Interviewer: A phenylalanine on a helix of ArsD, the arsenical resistance operon repressor from Listeria grayi, sits at the heart of this site. The binder is an antibody Fv, numbered sequentially along each chain.

The target is: MREIICYCLQDDPESEELEIFRETKKAIETEAFKRIMEKTPEMQLYIKTDSPEAFRKNRLVAQKLVDEGEAAFPLVFLDGAIYRSGKFIEMKELAALLNIGISIQREEE

The starting binder is: VH: EVQLVESGGGVVQPGRSLRLSCAASGFYFFVSPMHWVRQAPGRGLEWVAVIFPFGLGIHYVDSVKGRFTISRDNSKNTLYLQMNSLRAEDTAVYFCASLAEDLYGEDDYWGQGTLVTVSS VL: DIQMTQSPSSLSASVGDRVTITCRASQSIGKGLNWYQQKPGKAPNLLIFAASRLKSGVPSRFSGSGSGTEFTLTISSLQPEDFAAYYCLQYGTVLLTFGQGTRLEIK

Predicted structure:
């Protein structure tokens, strides 16, 4: 199952990137999308101020915060591996990940 | 405020082509499956085609397969229907729509329709 | 393809009457059914989604019921503005299907 999980330090209701992620998550959970997708990808967004325990529970997230501080965020995971650090997932990337079974290239060291 | 505005309808002879456009605003077009629905004069509604966002799928009613092509341009918030090899039975008002296709969401948007008449 | 059989095709009724319109699917579609109202020269308006859920702003005299293959739209007390065409739409499959419609006329 494809899994895309994003960690952000704070919410920004003005962020187009966050809005796109949230709206995409809502859309893929509808009956229309479920009928055309063999397996619905799991999408999740954690905001540190709302879910501080999620940041502690994921050791890679906790380590990134210690090692690089706020510069490591937004932090994007794909299938449990770090996909992107310091920049949110873009619309084209999200579309590509949803559309095909993409081989994930791990970015962690 | 949501708007869907169709254009490109007209009168054409059988065998000719038309391209319909639907300009969308006021909702998240980029994540929405978009539909064409037609209604022949004095008749019922007929679903024609859907295009999913992200390249996830395109589906047509059998009577238009091979003749009609649905497409979208997310950068312009525009839905298209290329109609080739038109027949008299394609005469209808064509609506673009974002349909409620969910157990919980009620968002359902329709344009005003554009008339296509296929006549000798 | 799923066939949707909607009945009756037309109905005459008086203000205040209770009206029932039915749609039958040729195979189970779960709760994947909407009801629409359409007035002449206008686009359809959603009344009921997911078989039984009333869209916000639609009067409570409208109700929907059913699951699987049999679905009903009920208007509990007909008002003058309810004289229109009514359609069901199934979305239980990838290819969508409308019922053939019901014309509701004033008697």

How do they meet?

Designer: That phenylalanine, Phe33, lies against VH Pro33, Phe52, Pro53 and Leu56. Nearby, the target offers a nonpolar patch around Met91, Ala95 and Leu98, and charges at Glu19, Glu23, Glu31 and Arg35. I label binder residues VH or VL; the rest are the target's. All structures and binding effects here are computed, not measured.

Interviewer: Is VL Y91I predicted to improve on the starting design?

Designer: No, they are roughly equal, so tyrosine stays. Isoleucine in this CDR-L3 position keeps the backbone hydrogen bond to Arg35, which needs no ring. VH Glu101 loses its backbone bonds to Glu31 and Ala32, while VH Asp102 moves away from the like charge of Glu31, so the changes may offset each other.

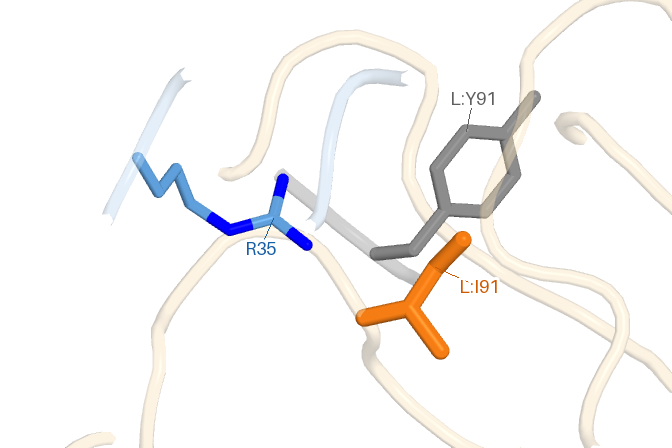
VL Y91I beside target Arg35, with the old side chain gray, the new one orange and the target blue. In every panel, a dashed line is a polar contact in that particular model; the description keeps to bonds found in a majority of the models.

Interviewer: Is VH F52V better, worse or the same for binding?

Designer: Much worse, by prediction. The phenylalanine in CDR-H2 rests against Ala32, Phe33 and Ile36, and with valine no reliable complex emerges. Valine is probably too short to cover that surface.

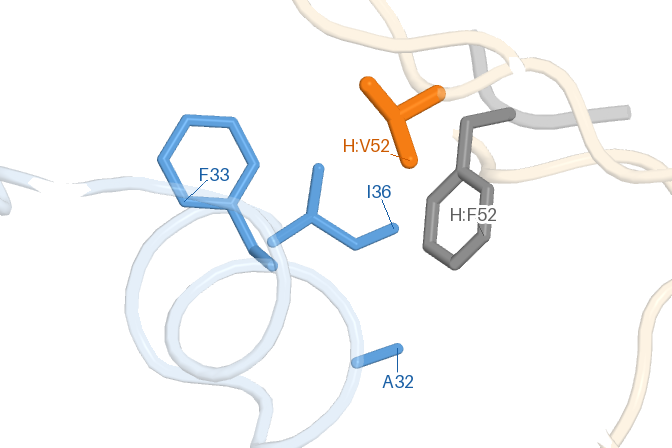
VH F52V with target Ala32, Phe33 and Ile36.

Interviewer: Tell me whether VH F54L leaves binding better or worse.

Designer: Far worse, as modeled. This CDR-H2 ring nestles against Thr24, Ala95 and Leu98, and the leucine variant has no convincing placement. Being hydrophobic apparently isn't enough here.

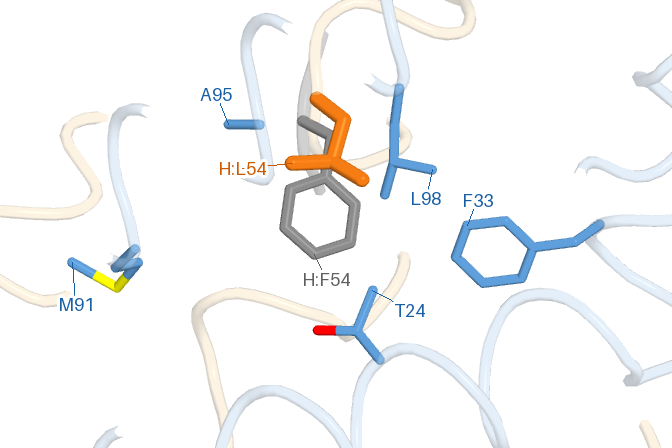
VH F54L with target Thr24, Phe33, Met91, Ala95 and Leu98.

Interviewer: Do you estimate that VH F52Y strengthens, weakens or preserves binding?

Designer: Strengthens, by this estimate, and it becomes the running best. Tyrosine keeps the ring against Ala32, Phe33 and Ile36 and adds hydrogen bonds to Arg35 and the backbone of Ala32. Its hydroxyl seems to find polar partners at no cost to packing. VH Leu56 also reaches Leu98, and VH Asp102 no longer crowds Glu31.

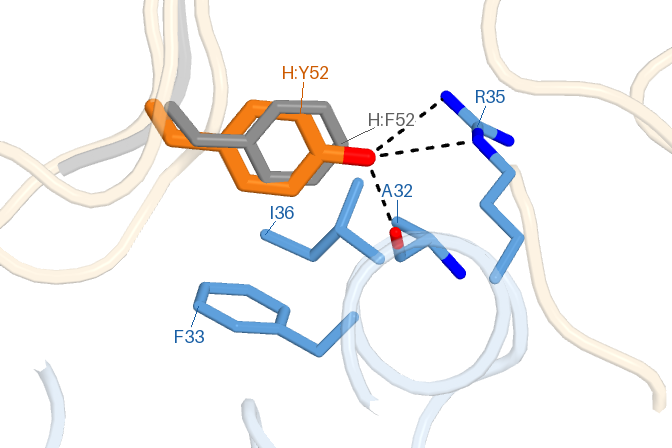
VH F52Y with target Ala32, Phe33, Arg35 and Ile36.

Interviewer: Does VL G92K outperform the running best?

Designer: Yes, it is predicted to, and we carry it forward. The CDR-L3 glycine has no lasting contact, the lysine only grazes Arg35, and VL Thr93 loses a backbone hydrogen bond to that arginine. The contacts don't explain the gain.

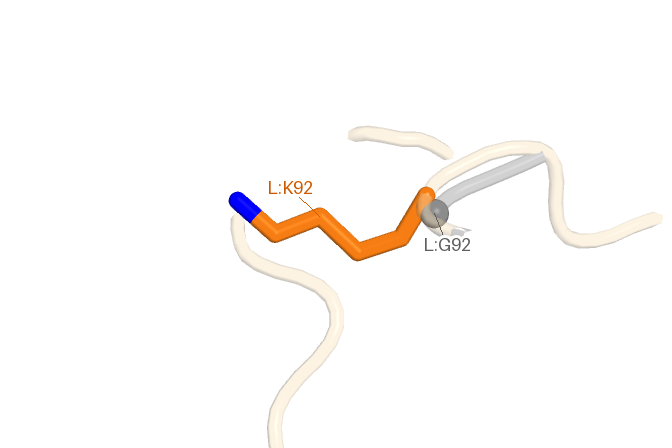
VL G92K, with no target residue near enough to draw.

Interviewer: Is VL Y91Q expected to be an improvement?

Designer: No, a large step backward. Glutamine retains the backbone bond to Arg35 but gives up the packing that tyrosine now makes against Glu31. VH Glu101 loses its backbone bonds too, though that also happens with the tolerated isoleucine. Perhaps this position needs nonpolar bulk.

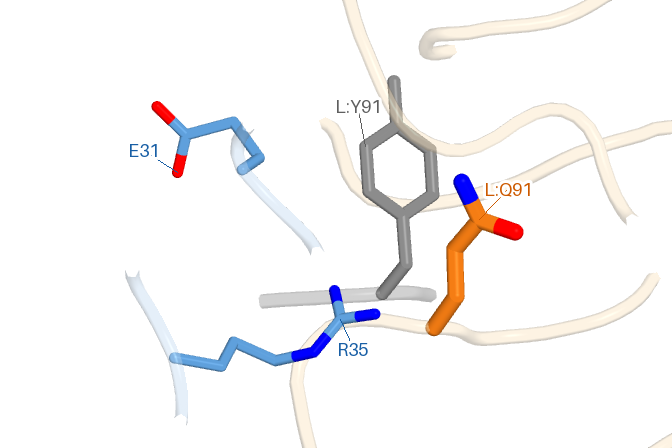
VL Y91Q with target Glu31 and Arg35.

Interviewer: Is VH F30W better, worse or the same?

Designer: Worse, in the prediction. In CDR-H1, tryptophan touches Ile20, Glu23 and Met91 just as phenylalanine does, but VH Phe54 loses contact with Met91. The larger ring may disturb its neighbor while adding nothing itself.

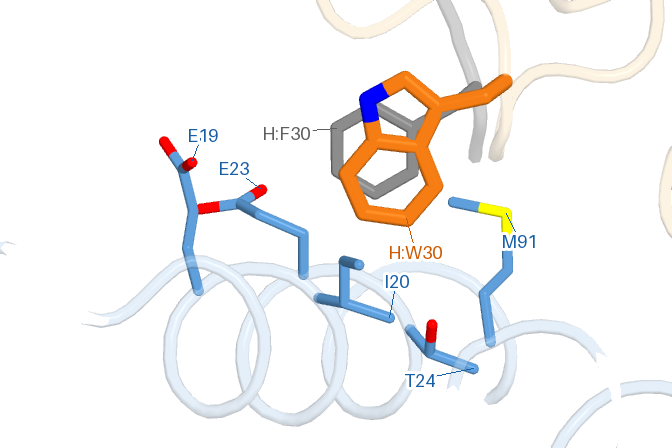
VH F30W with target Glu19, Ile20, Glu23, Thr24 and Met91.

Interviewer: Does VH I58Q leave binding better or worse?

Designer: Neither; predicted binding is about equal, and isoleucine stays. Neither side chain at this CDR-H2 position engages the target consistently, and a new contact between VH Leu56 and Ile36 brings no evident benefit.

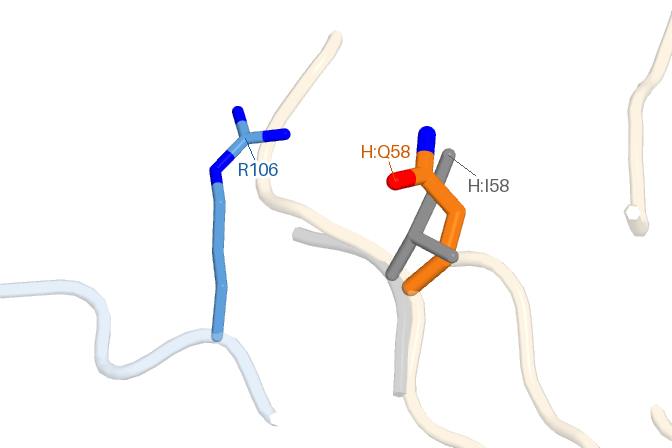
VH I58Q near target Arg106.

Interviewer: What is your estimate for VH Y52W/I58K?

Designer: It sharply weakens predicted binding. Tryptophan still covers Ala32, Phe33 and Ile36 but lacks tyrosine's hydrogen bonds, and the lysine finds no steady partner. The binder shifts, taking VH Phe54 off Met91 and Asn99, and VH Leu56 off Leu98. I suspect the bulkier ring, but neither swap is tried alone.

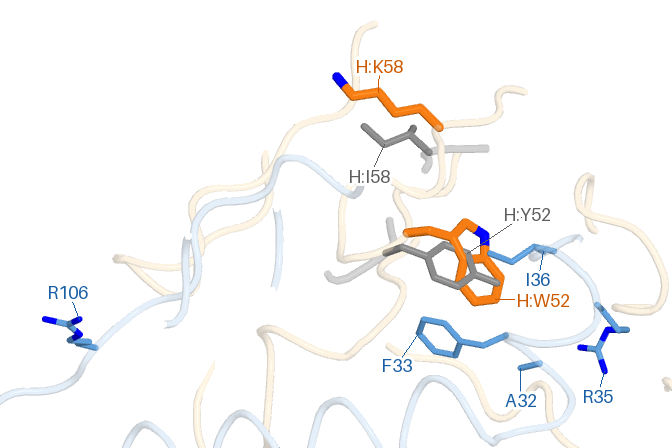
VH Y52W/I58K with target Ala32, Phe33, Arg35, Ile36 and Arg106.

Interviewer: Does VH E101R/VL Y91W outperform the running best?

Designer: No, it is predicted to underperform badly, with no dependable binding arrangement. In the running best, VH Glu101 of CDR-H3 forms a salt bridge with Arg35 and backbone bonds with Glu31 and Ala32. Arginine would put positive against positive, and tryptophan might overfill the VL position beside Glu31. Either could be responsible.

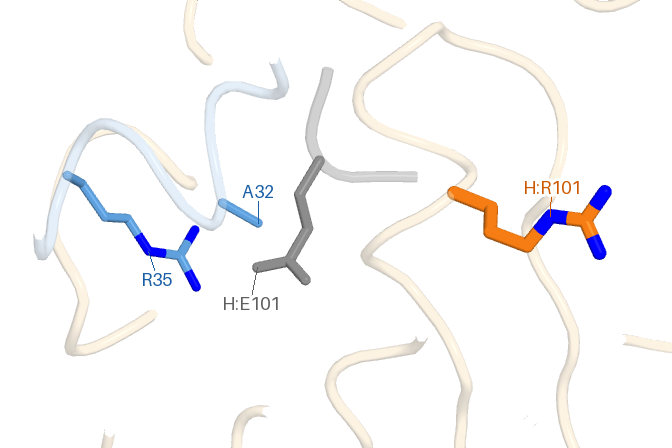
VH E101R laid onto the earlier design's pose, with target Ala32 and Arg35.

Interviewer: Is VH Y28I/H59D predicted to be an improvement?

Designer: No, it is a major setback. Isoleucine in CDR-H1 still touches Glu19 and Glu23 but cannot make tyrosine's hydrogen bond to Glu19. VH Phe30 slips off Glu23, and VH Phe54 off Met91 and Asn99. VH position 59 has no stable contact before or after, yet I can't rule out its new charge as a cause.

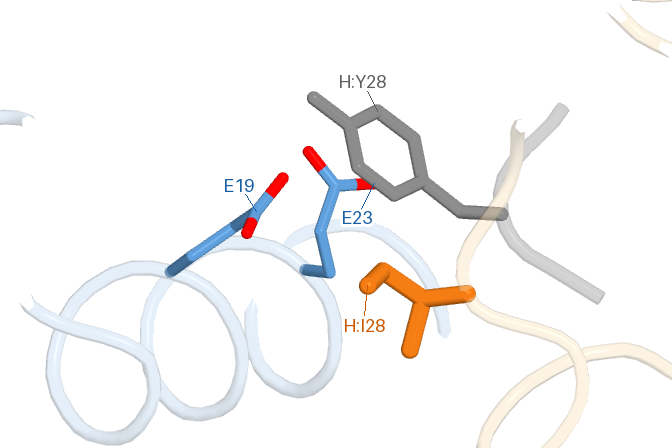
VH Y28I with target Glu19 and Glu23.

Interviewer: Is VH F30Y/VL Y91F better, worse or the same?

Designer: Better, as computed, so both swaps join the running best. VH Tyr30 stays against Ile20 and Met91, leaves Glu23, and takes over the hydrogen bond to Glu19 from VH Tyr28. VL Phe91 preserves the Glu31 packing and the backbone bond to Arg35, suggesting the hydroxyl there is dispensable. VH Asp102 also gains a hydrogen bond to the backbone of Glu31. The credit belongs to the pair.

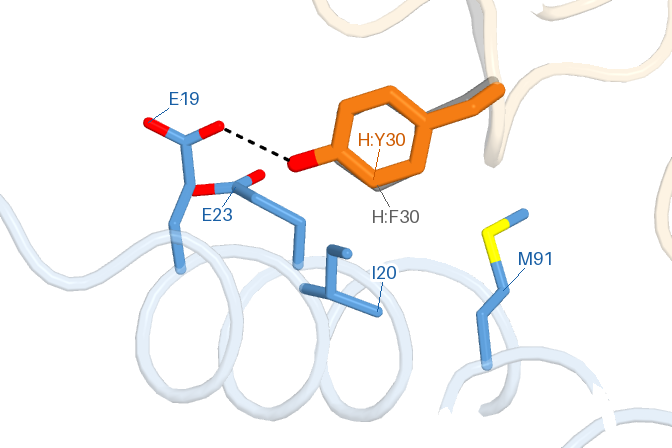
VH F30Y with target Glu19, Ile20, Glu23 and Met91.

Interviewer: Tell me how VH Y28L/F54L leaves binding.

Designer: Much worse, by prediction. VH Leu28 keeps Glu23 but loses Glu19. Where VH Phe54 spans Thr24, Met91, Ala95 and Leu98 and makes a backbone bond to Asn99, leucine holds only Ala95. VH Tyr30 and Leu56 lose contacts as well. Given the earlier F54L step, that swap could be enough to explain it.

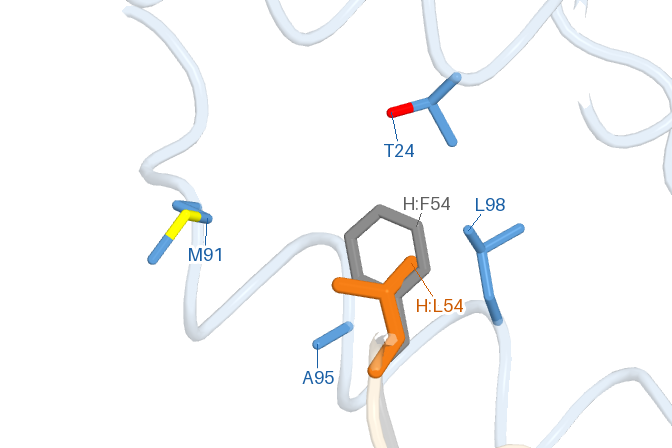
VH F54L with target Thr24, Met91, Ala95 and Leu98.

Interviewer: Does VH D107E strengthen, weaken or preserve binding?

Designer: Preserves it, by this estimate, and aspartate stays. The swap lengthens a CDR-H3 side chain without changing its charge, and neither version has a persistent target contact.

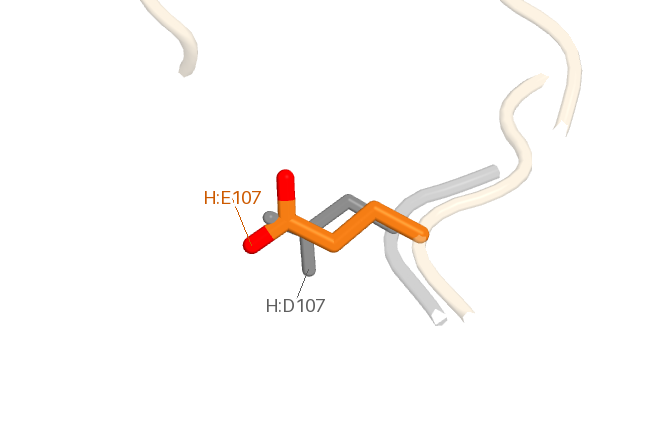
VH D107E, with no target residue near enough to draw.

Interviewer: Does VH F54L alone outperform the present running best?

Designer: No, it falls far short in the model. Leucine keeps Ala95 and the backbone bond to Asn99 but loses Thr24, Met91 and Leu98, and VH Tyr30 lets go of Glu19. I infer that the broad, flat ring bridges this patch in a way a branched chain cannot.

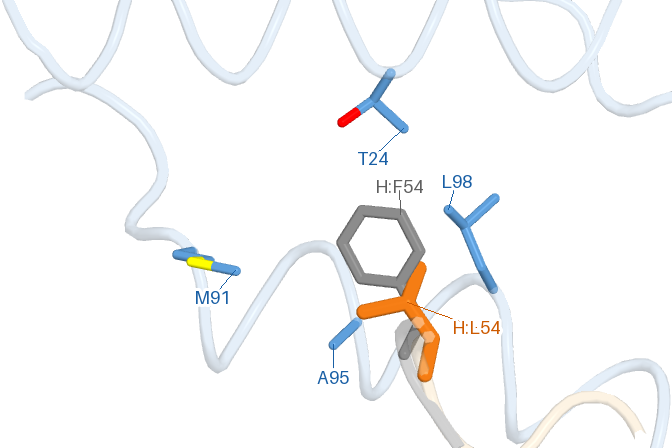
VH F54L with target Thr24, Met91, Ala95 and Leu98.

Interviewer: Is VH Y28F/L103N expected to improve on the running best?

Designer: No, it is roughly equal, so neither swap is kept. Phenylalanine lies against Glu19 and Glu23 as tyrosine does, and with VH Tyr30 bonding to Glu19, the hydroxyl is probably spare. Asparagine in CDR-H3 touches Glu31 as leucine does, and VH His59 picks up a contact with target Glu107.

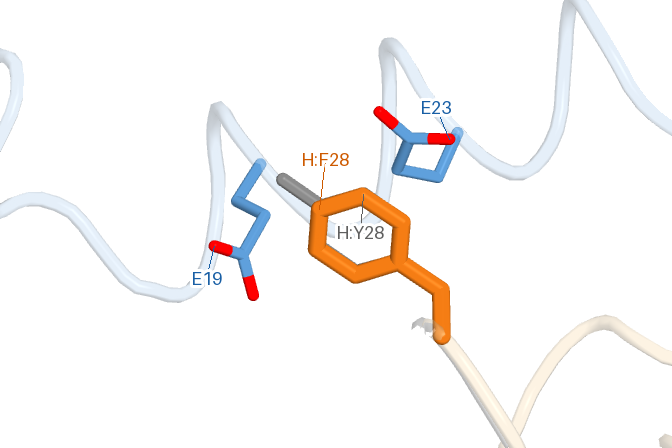
VH Y28F with target Glu19 and Glu23.

Interviewer: Is VH F54I/L103K better, worse or the same?

Designer: Predicted to be far worse, with no trustworthy complex. Lysine might be expected to suit neighboring Glu31, but isoleucine removes the ring that spans Thr24, Met91, Ala95 and Leu98. That loss is the likelier cause, judging from the leucine variants, though this step doesn't separate the two.

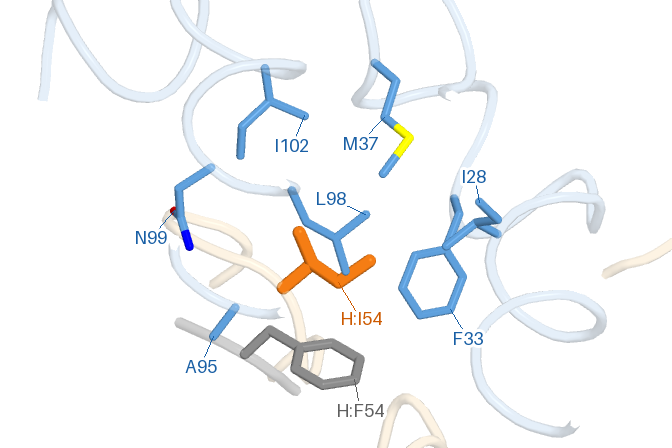
VH F54I laid onto the earlier design's pose, with target Ile28, Phe33, Met37, Ala95, Leu98, Asn99 and Ile102.

Interviewer: Which design comes out best overall?

Designer: The one with VH F30Y/F52Y and VL Y91F/G92K. It is predicted to bind far better than the start, and its interface is modeled with confidence.

Its sequence is: VH: EVQLVESGGGVVQPGRSLRLSCAASGFYFYVSPMHWVRQAPGRGLEWVAVIYPFGLGIHYVDSVKGRFTISRDNSKNTLYLQMNSLRAEDTAVYFCASLAEDLYGEDDYWGQGTLVTVSS VL: DIQMTQSPSSLSASVGDRVTITCRASQSIGKGLNWYQQKPGKAPNLLIFAASRLKSGVPSRFSGSGSGTEFTLTISSLQPEDFAAYYCLQFKTVLLTFGQGTRLEIK

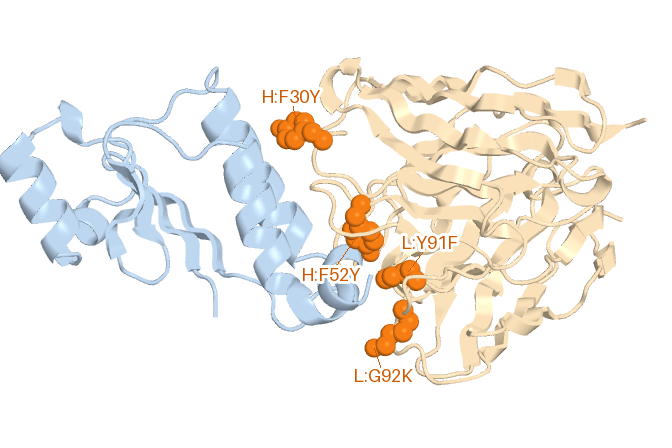
The whole final complex, with the target pale blue, the binder pale orange and the side chains that differ from the start as orange spheres.

Interviewer: So what does this target want from a binder?

Designer: The predictions favor aromatic rings of the right size, with hydroxyls where polar partners are in reach. VH position 54 favors phenylalanine across Thr24, Met91, Ala95 and Leu98. VH position 52 favors tyrosine, covering Phe33 and Ile36 while bonding to Ala32 and Arg35. At the acidic edge, the best design has a ring at VH position 28 and tyrosine at 30, reaching Glu19. It keeps VH Glu101 opposite Arg35 and a nonpolar side chain at VL position 91, where phenylalanine arrives only as part of a pair. VL Lys92 is favored for reasons the contacts leave open.

The predictions argue against aliphatic replacements at VH positions 52 and 54, tryptophan at VH position 30 and glutamine at VL position 91. Tryptophan at VH position 52 or VL position 91, arginine at VH position 101 and aliphatic residues at VH position 28 are also suspect, though each appears only alongside another swap.